# Editing a nanobody against ribosomal protein bS6

An aspartate near the end of a helix marked this site on the small ribosomal subunit protein bS6 from Alphaproteobacteria. Around it lay more acidic residues and the edge of a beta sheet. All structures and binding effects here were computed, not measured.

Target sequence: MPLYEHVLIARQDLSNAQAESLVEHFGTVLSDNGGTLVDSEYWGVKTMAYKIKKNRKGHYAMMRTDAPAPAVQEMERLMRLHDDVMRVMTIKVDAHEDGPSVQMQKRDERRERR

Starting nanobody: QVQLQESGGGLVQPGGSLRLSCAASGFTFGTYAASWVRQAPGEGREWVSTIRWDTGRTYYADSVEGRFTIARDNVKNTLYLLMDSLKSDDTAVYYCARLFRLPGGSFRTYWGQGTQVTVSS

A model of the two together, with the target as the first chain:
Amino acid sequence: MPLYEHVLIARQDLSNAQAESLVEHFGTVLSDNGGTLVDSEYWGVKTMAYKIKKNRKGHYAMMRTDAPAPAVQEMERLMRLHDDVMRVMTIKVDAHEDGPSVQMQKRDERRERR
Amino acid sequence: QVQLQESGGGLVQPGGSLRLSCAASGFTFGTYAASWVRQAPGEGREWVSTIRWDTGRTYYADSVEGRFTIARDNVKNTLYLLMDSLKSDDTAVYYCARLFRLPGGSFRTYWGQGTQVTVSS
Repeated sequence: MPLYEHVLIARQDLSNAQAESLVEHFGTVLSDNGGTLVDSEYWGVKTMAYKIKKNRKGHYAMMRTDAPAPAVQEMERLMRLHDDVMRVMTIKVDAHEDGPSVQMQKRDERRERR
Repeated sequence: QVQLQESGGGLVQPGGSLRLSCAASGFTFGTYAASWVRQAPGEGREWVSTIRWDTGRTYYADSVEGRFTIARDNVKNTLYLLMDSLKSDDTAVYYCARLFRLPGGSFRTYWGQGTQVTVSS
């Protein structure tokens, strides 16, 4: 089955727990449609390159998936309809990397003051 | 470490029945969704069925709907697949897959080693 990576950006006024729950929800939507959420990462609140609906920041999360295209399309459709989801970016990949992403390392650095 | 172990596979005649089990050990979080996925020799993986662990809601691939039943037992922490009216094209290795929440807001799917189902006269 094809492999994908997704970045989901959620409204900044959510709590961290609310943003993490979105990943849970969409991972189960994928599973309901015959896909697999291989793993995910919560990257925290990050500044966006431009405003979306008066928001300058958003909760960023990444999902690694192994799913048929129709399952991904349904998950993305529901993401785009969700009031708390501002943006979804999806790429098809040849393989998933093991272990934490570079963005996970940057999240840990951001916990410290700049 | 989370470990999943499938059992219950075997050789059956067309029209026969089997019950597959998938026991989980070593996990520290609850399952959010659990699935059966099968792979025939020389083919890619094919999704079979999913159950939402909290609600019990079930989903099936068209190729098995009406013949297979997915179920779970919260007390035994075990996933089942009841297979009826088996056909030769159901021959495959059957894997369980279970989606777990990890610390720090991450999620991960764990896989068993598989159990062989062979439908042949």

Numbering is sequential along each chain, with no antibody scheme. Initially, the nanobody's CDR2 loop gathered around that aspartate, target D32, while CDR3 paired backbone to backbone with target V38 and S40. Each mutant was compared with the parent sequence, the best design up to that point.

## Mutant 1: A33T and R108A

The model suggested that A33T with R108A left affinity far lower. Binder A33 had only grazed the target, whereas R108 had formed a salt bridge with target D39. Losing that charge pair may have hurt, but no reliable complex emerged to inspect. Neither edit was kept.

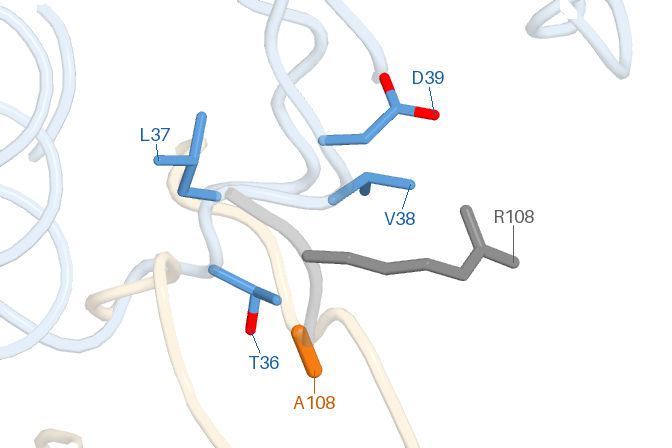
R108A overlaid on the parent's pose near target T36 to D39, with the old side chain gray, the new one orange and target residues blue. Dashes in these pictures mark polar contacts in a single prediction; some don't hold up in repeat predictions, and the text doesn't count them.

## Mutant 2: A33T

Modelled with the target, A33T alone seemed a stronger binder. Threonine added a methyl and a hydroxyl group, settling against target T28 and S31 and hydrogen-bonding to the latter. It was kept, and its success pointed to R108A as the earlier problem.

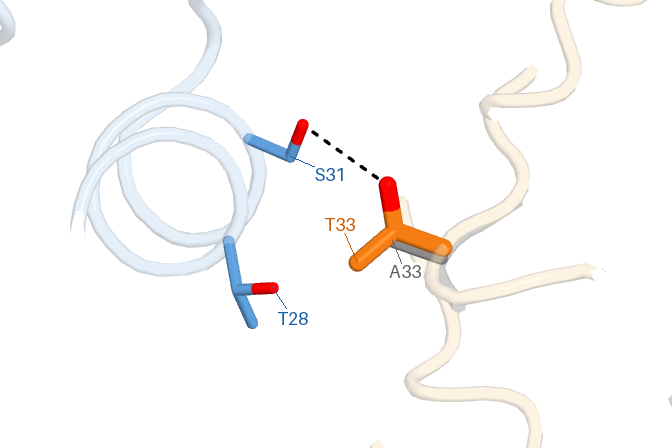
A33T beside target T28 and S31.

## Mutant 3: Y59R, G104S and S106G

The Y59R, G104S and S106G mutant looked like a better binder in the prediction. Binder R59 hydrogen-bonded to the backbone of target D32, whose side chain tyrosine had held, and the S104 backbone reached target R107. G106 gave up serine's bond to target S40, and binder T33 lost target S31. All three edits were kept, their separate contributions unknown.

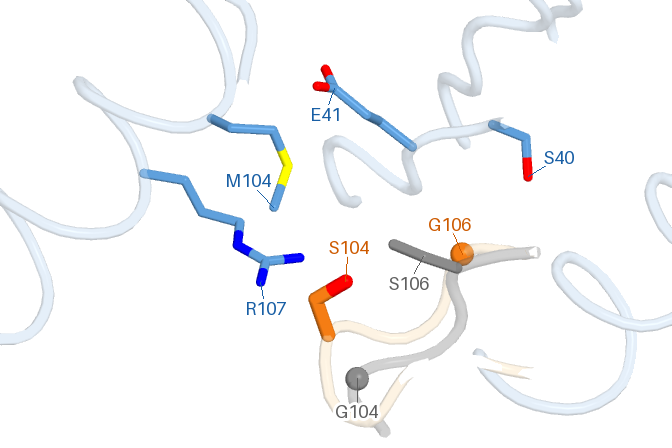
S106G and G104S near target S40, E41, M104 and R107.

## Mutant 4: T33Y and T109N

Modelled next were T33Y and T109N, which appeared to impair binding severely. Binder Y33 spread across target G27, T28 and S31. N109 retained threonine's hydrogen bonds to the strand but leaned on target V38 instead of T36. Tyrosine may have been too bulky, or asparagine less suited to a strand. Both were dropped.

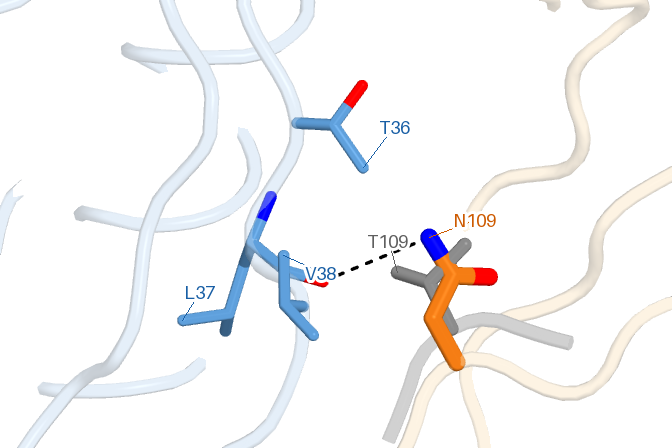
T109N beside target T36, L37 and V38.

## Mutant 5: R52K, R59T and G106F

The model put affinity far lower with R52K, R59T and G106F. Binder R52 had paired with target E24, R59 had held target D32, and G106 had skimmed the strand. Shorter CDR2 side chains or a ring replacing glycine could have disrupted this, but the mutant's placement was uncertain. The parent sequence stayed.

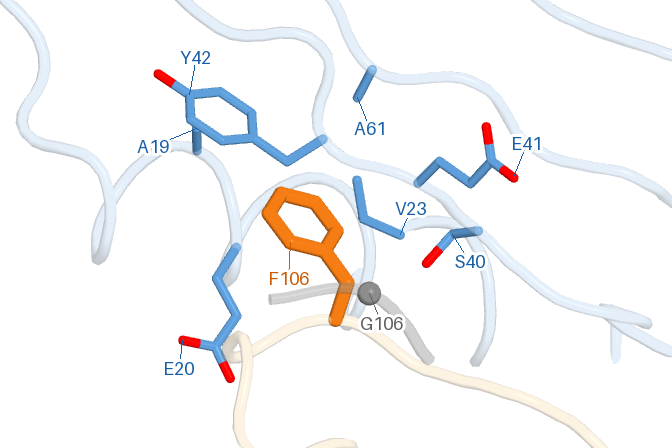
G106F among target E20, V23, S40, E41 and Y42.

## Mutant 6: R101N and R108Y

In the modelled complex, the R101N and R108Y mutant seemed a much weaker binder and was discarded. The arginines had formed salt bridges with target E20 and D39, respectively. Their neutral replacements yielded no dependable pose, plausibly because this acidic surface favored positive partners there.

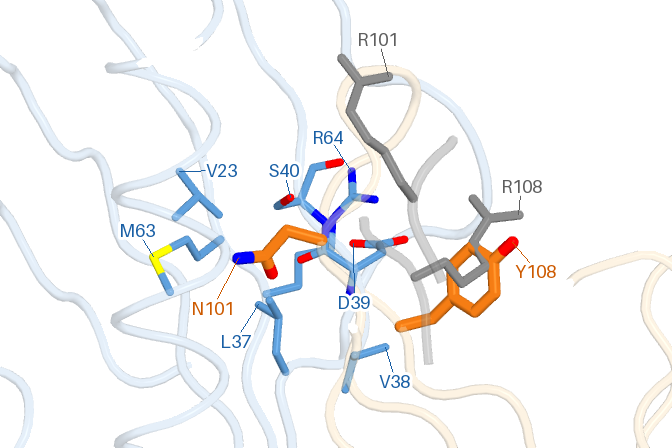
R101N and R108Y overlaid on the parent's pose, near target V23, L37, D39 and S40.

## Mutant 7: T33R and F107R

The T33R and F107R mutant looked far worse than the parent sequence in predicted binding. Binder T33 had hydrogen-bonded to target T28, and F107 had rested on target V23 and E24. With arginines there, the nanobody could not be placed reliably, suggesting that positive charge alone was insufficient. Neither edit was kept.

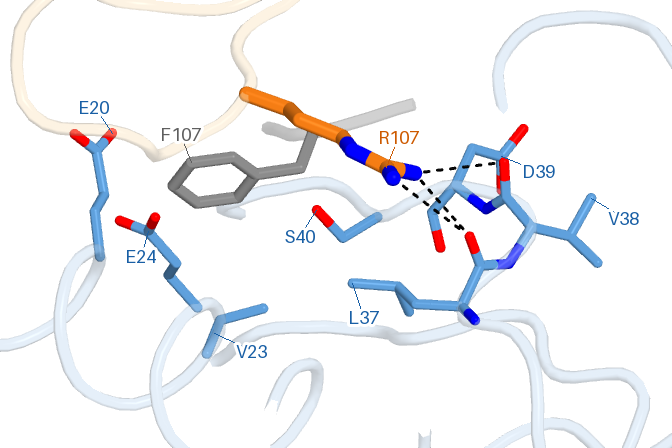
Binder F107R near target E20, V23, E24 and L37 to S40.

## Mutant 8: D54S and R59Y

When modelled, D54S with R59Y appeared to weaken binding greatly, and both were dropped. Binder position 54 made no lasting contact either way, while Y59 bonded to target D32's side chain in place of its backbone. These modest differences did not explain so large a loss.

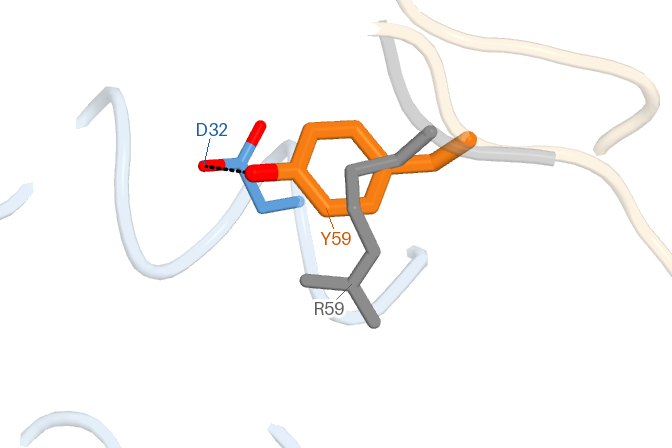
R59Y beside target D32.

## Mutant 9: L99F, S104D and F107V

The model suggested that L99F, S104D and F107V sharply reduced affinity. Binder position 99 moved from target L37 to G27, and D104 added contact with target M104. V107 retained the backbone bonds to target S40 but left V23 and E24 for L37. The rearranged hydrophobic side chains may have fitted poorly; none of the edits was kept.

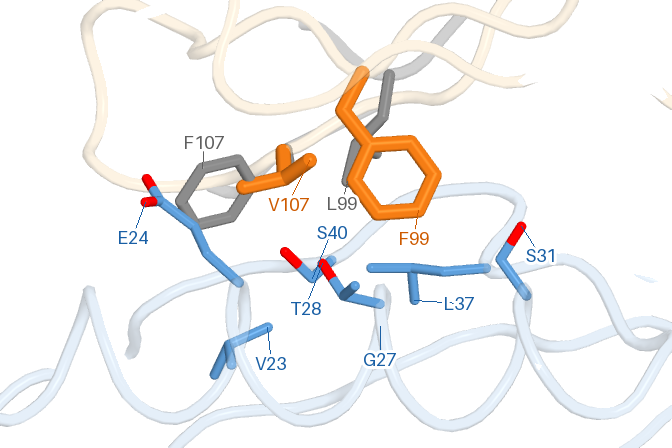
F107V and L99F near target V23, E24, G27, L37 and S40.

## Mutant 10: F107R

Modelled with the target, F107R alone seemed a far weaker binder and was rejected. No trustworthy pose remained. A long, charged side chain probably suited the ring's place against target V23 poorly, despite the glutamates nearby.

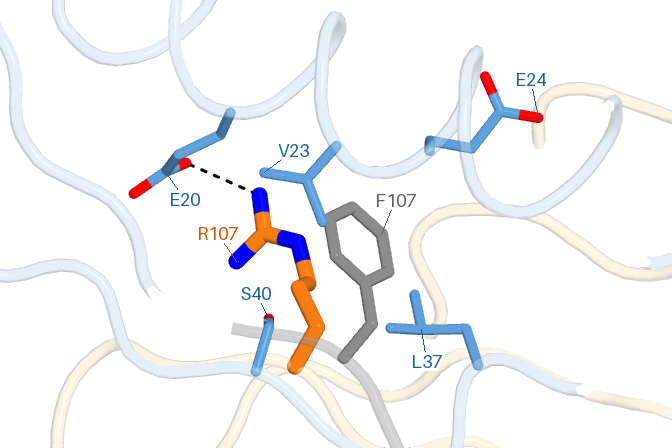
Binder F107R beside target E20, V23, E24, L37 and S40.

## Mutant 11: R101K and F107Y

The R101K and F107Y mutant looked like a better binder in the model. Binder K101 preserved the salt bridge to target E20 and lay against that residue. Y107 retained phenylalanine's contacts, while its added hydroxyl could reach the backbone of target E20. Both edits entered the parent sequence.

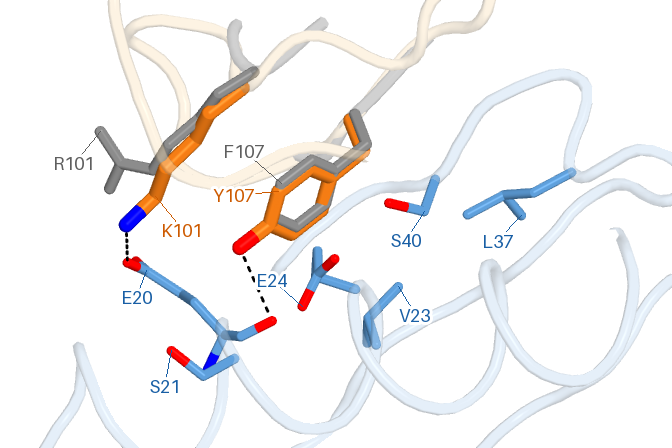
F107Y and R101K near target E20, V23, E24 and S40.

## Mutant 12: R52H and Y107N

Here the modelled edits were R52H and Y107N, and they appeared to enhance binding. Binder H52 hydrogen-bonded to target D32, replacing arginine's bridge to E24, which gained bonds from binder Y32 and K101. N107 surrendered the ring's contacts but added a side-chain bond to target S40, and binder T33 regained its bond to target S31. This polar network may have outweighed the lost packing. Both edits were kept.

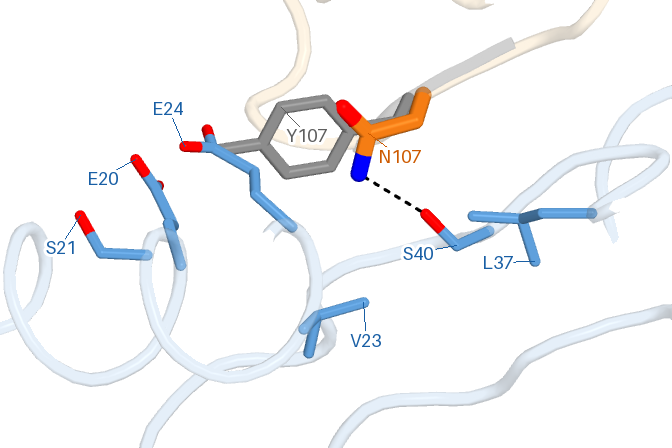
Y107N near target E20, V23, E24 and S40.

## Mutant 13: R57K

The model left affinity about where it was with R57K. Binder R57's salt bridge to target D32 vanished and lysine found no stable partner, so that bridge probably contributed little. The parent sequence stayed.

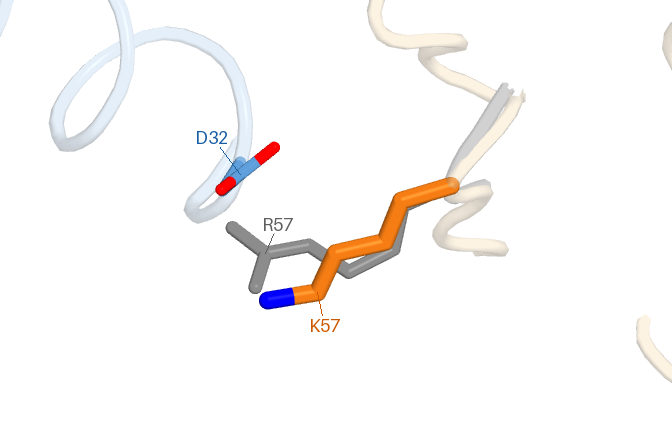
R57K near target D32.

## Mutant 14: T33S, S104K and G106M

The T33S, S104K and G106M mutant seemed a weaker binder when modelled. Binder K104 gained a salt bridge to target D108, M106 met target E41 and M104, and G105 paired with target Y42. However, S33 lost threonine's hold on the helix, and binder N107 lost a backbone bond to target S40. The losses perhaps mattered more, and the edits were dropped.

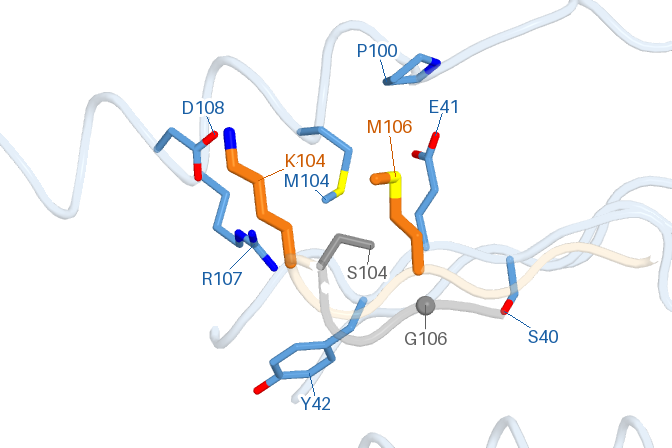
G106M and S104K near target E41, Y42, M104, R107 and D108.

## Mutant 15: F100Y

In the prediction, F100Y looked like neither a better nor a worse binder. Neither ring engaged the target consistently, so the extra hydroxyl had no evident job. It was not kept.

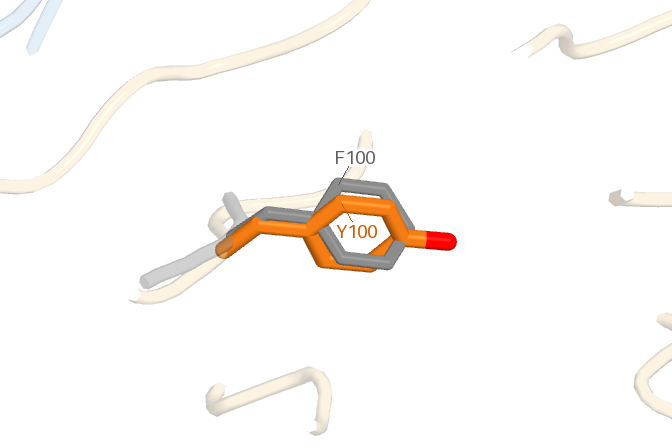
Binder F100Y, with no target residue close enough to draw.

## Mutant 16: T33H, L99I and N107K

Modelled together, T33H, L99I and N107K appeared to impair binding badly. The original residues had touched target T28 and S31, G27 and L37, and S40, respectively. Reshaping them all left no credible pose and no way to assign blame. The parent sequence stayed.

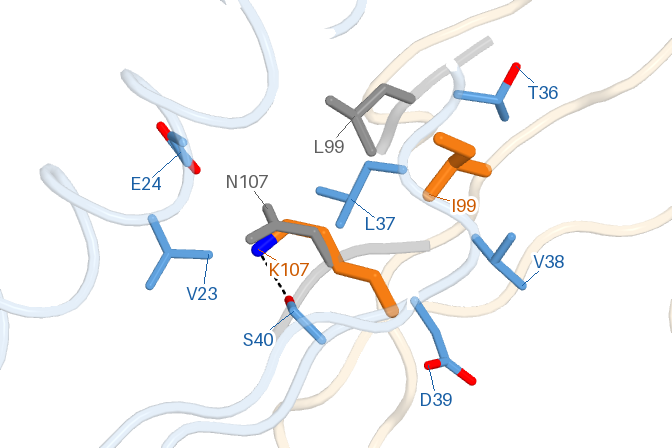
N107K and L99I near target V23, E24, L37 and S40.

## Mutant 17: R59Y, N107F and T109N

The model suggested much lower affinity with R59Y, N107F and T109N. The replaced side chains had hydrogen-bonded to target D32, S40 and L37, and the new contacts could not be established. R59Y and T109N had each appeared in an earlier loss, though never alone. All three were dropped.

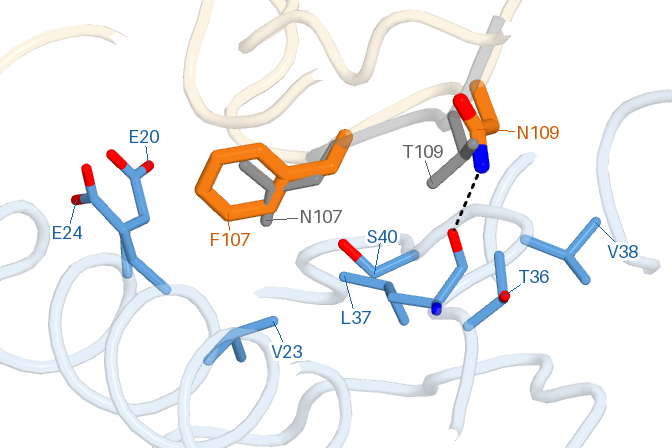
N107F and T109N near target V23, T36, L37, V38 and S40.

## Mutant 18: T31S, R57K and P103D

Modelled in complex, the T31S, R57K and P103D mutant seemed a stronger binder, and all three edits were kept. None of the new residues held a persistent target contact, and binder R57's bridge to target D32 was gone. The contacts did not explain the gain.

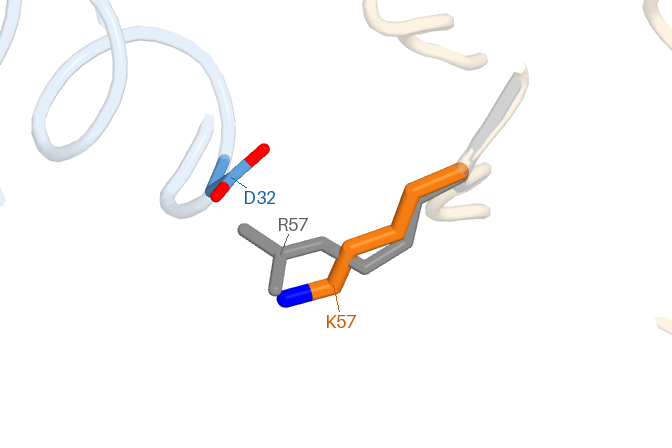
R57K beside target D32.

## Mutant 19: T33A, H52R and N107F

The T33A, H52R and N107F mutant looked worse than the parent sequence in predicted binding. Binder R52 formed a salt bridge with target D32, and F107 covered target E20, V23 and E24. But binder positions 33 and 50 lost hydrogen bonds to target S31, Y32 lost its bond to target E24, and asparagine's side-chain bond to target S40 disappeared. Those losses may have dominated; the edits were dropped.

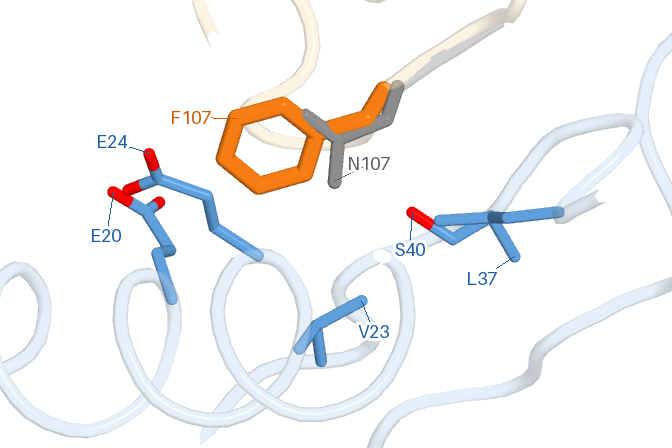
N107F near target E20, V23, E24 and S40.

## What this target wants from a binder

Mutant 18 was the best design, with a confidently modelled interface and far better predicted binding than the start. It carried T31S, A33T, R52H, R57K, Y59R, R101K, P103D, G104S, S106G and F107N.

Final sequence: QVQLQESGGGLVQPGGSLRLSCAASGFTFGSYTASWVRQAPGEGREWVSTIHWDTGKTRYADSVEGRFTIARDNVKNTLYLLMDSLKSDDTAVYYCARLFKLDSGGNRTYWGQGTQVTVSS

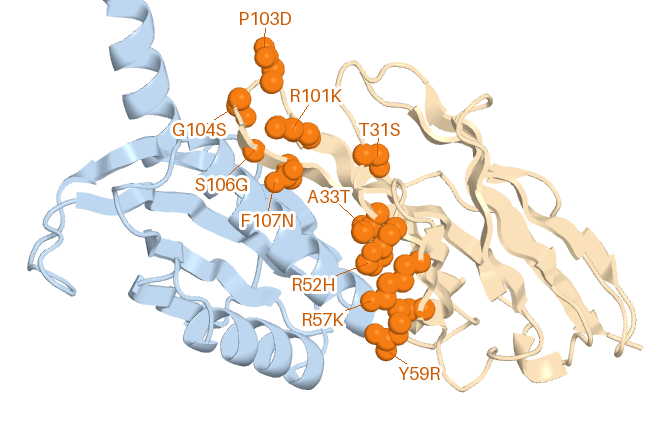
The final complex, with the target pale blue, the binder pale orange and side chains changed from the start as orange spheres.

The predictions favored a CDR3 running along the target's strand, with binder positions 107 and 109 paired to the backbone of target S40 and V38. Threonine suited 109, with L99 nearby against target L37. Position 107 accepted either an aromatic ring against the helix or, alongside H52, an asparagine bonding to target S40.

Along the helix, they favored threonine at binder position 33, the only gain isolated to a single edit. H52 and R59 held target D32, while K101 paired with target E20 and E24. Binder R108 beside target D39 also seemed worth keeping, although their salt bridge was absent from the final model.

The clearest things to avoid were arginine at binder position 107 and removing R108. Bulky residues at 33 and asparagine at 109 were also suspect, though tested only in combination. Even on this acidic surface, the predictions seemed to reward well-placed hydrogen bonds more than extra positive charge.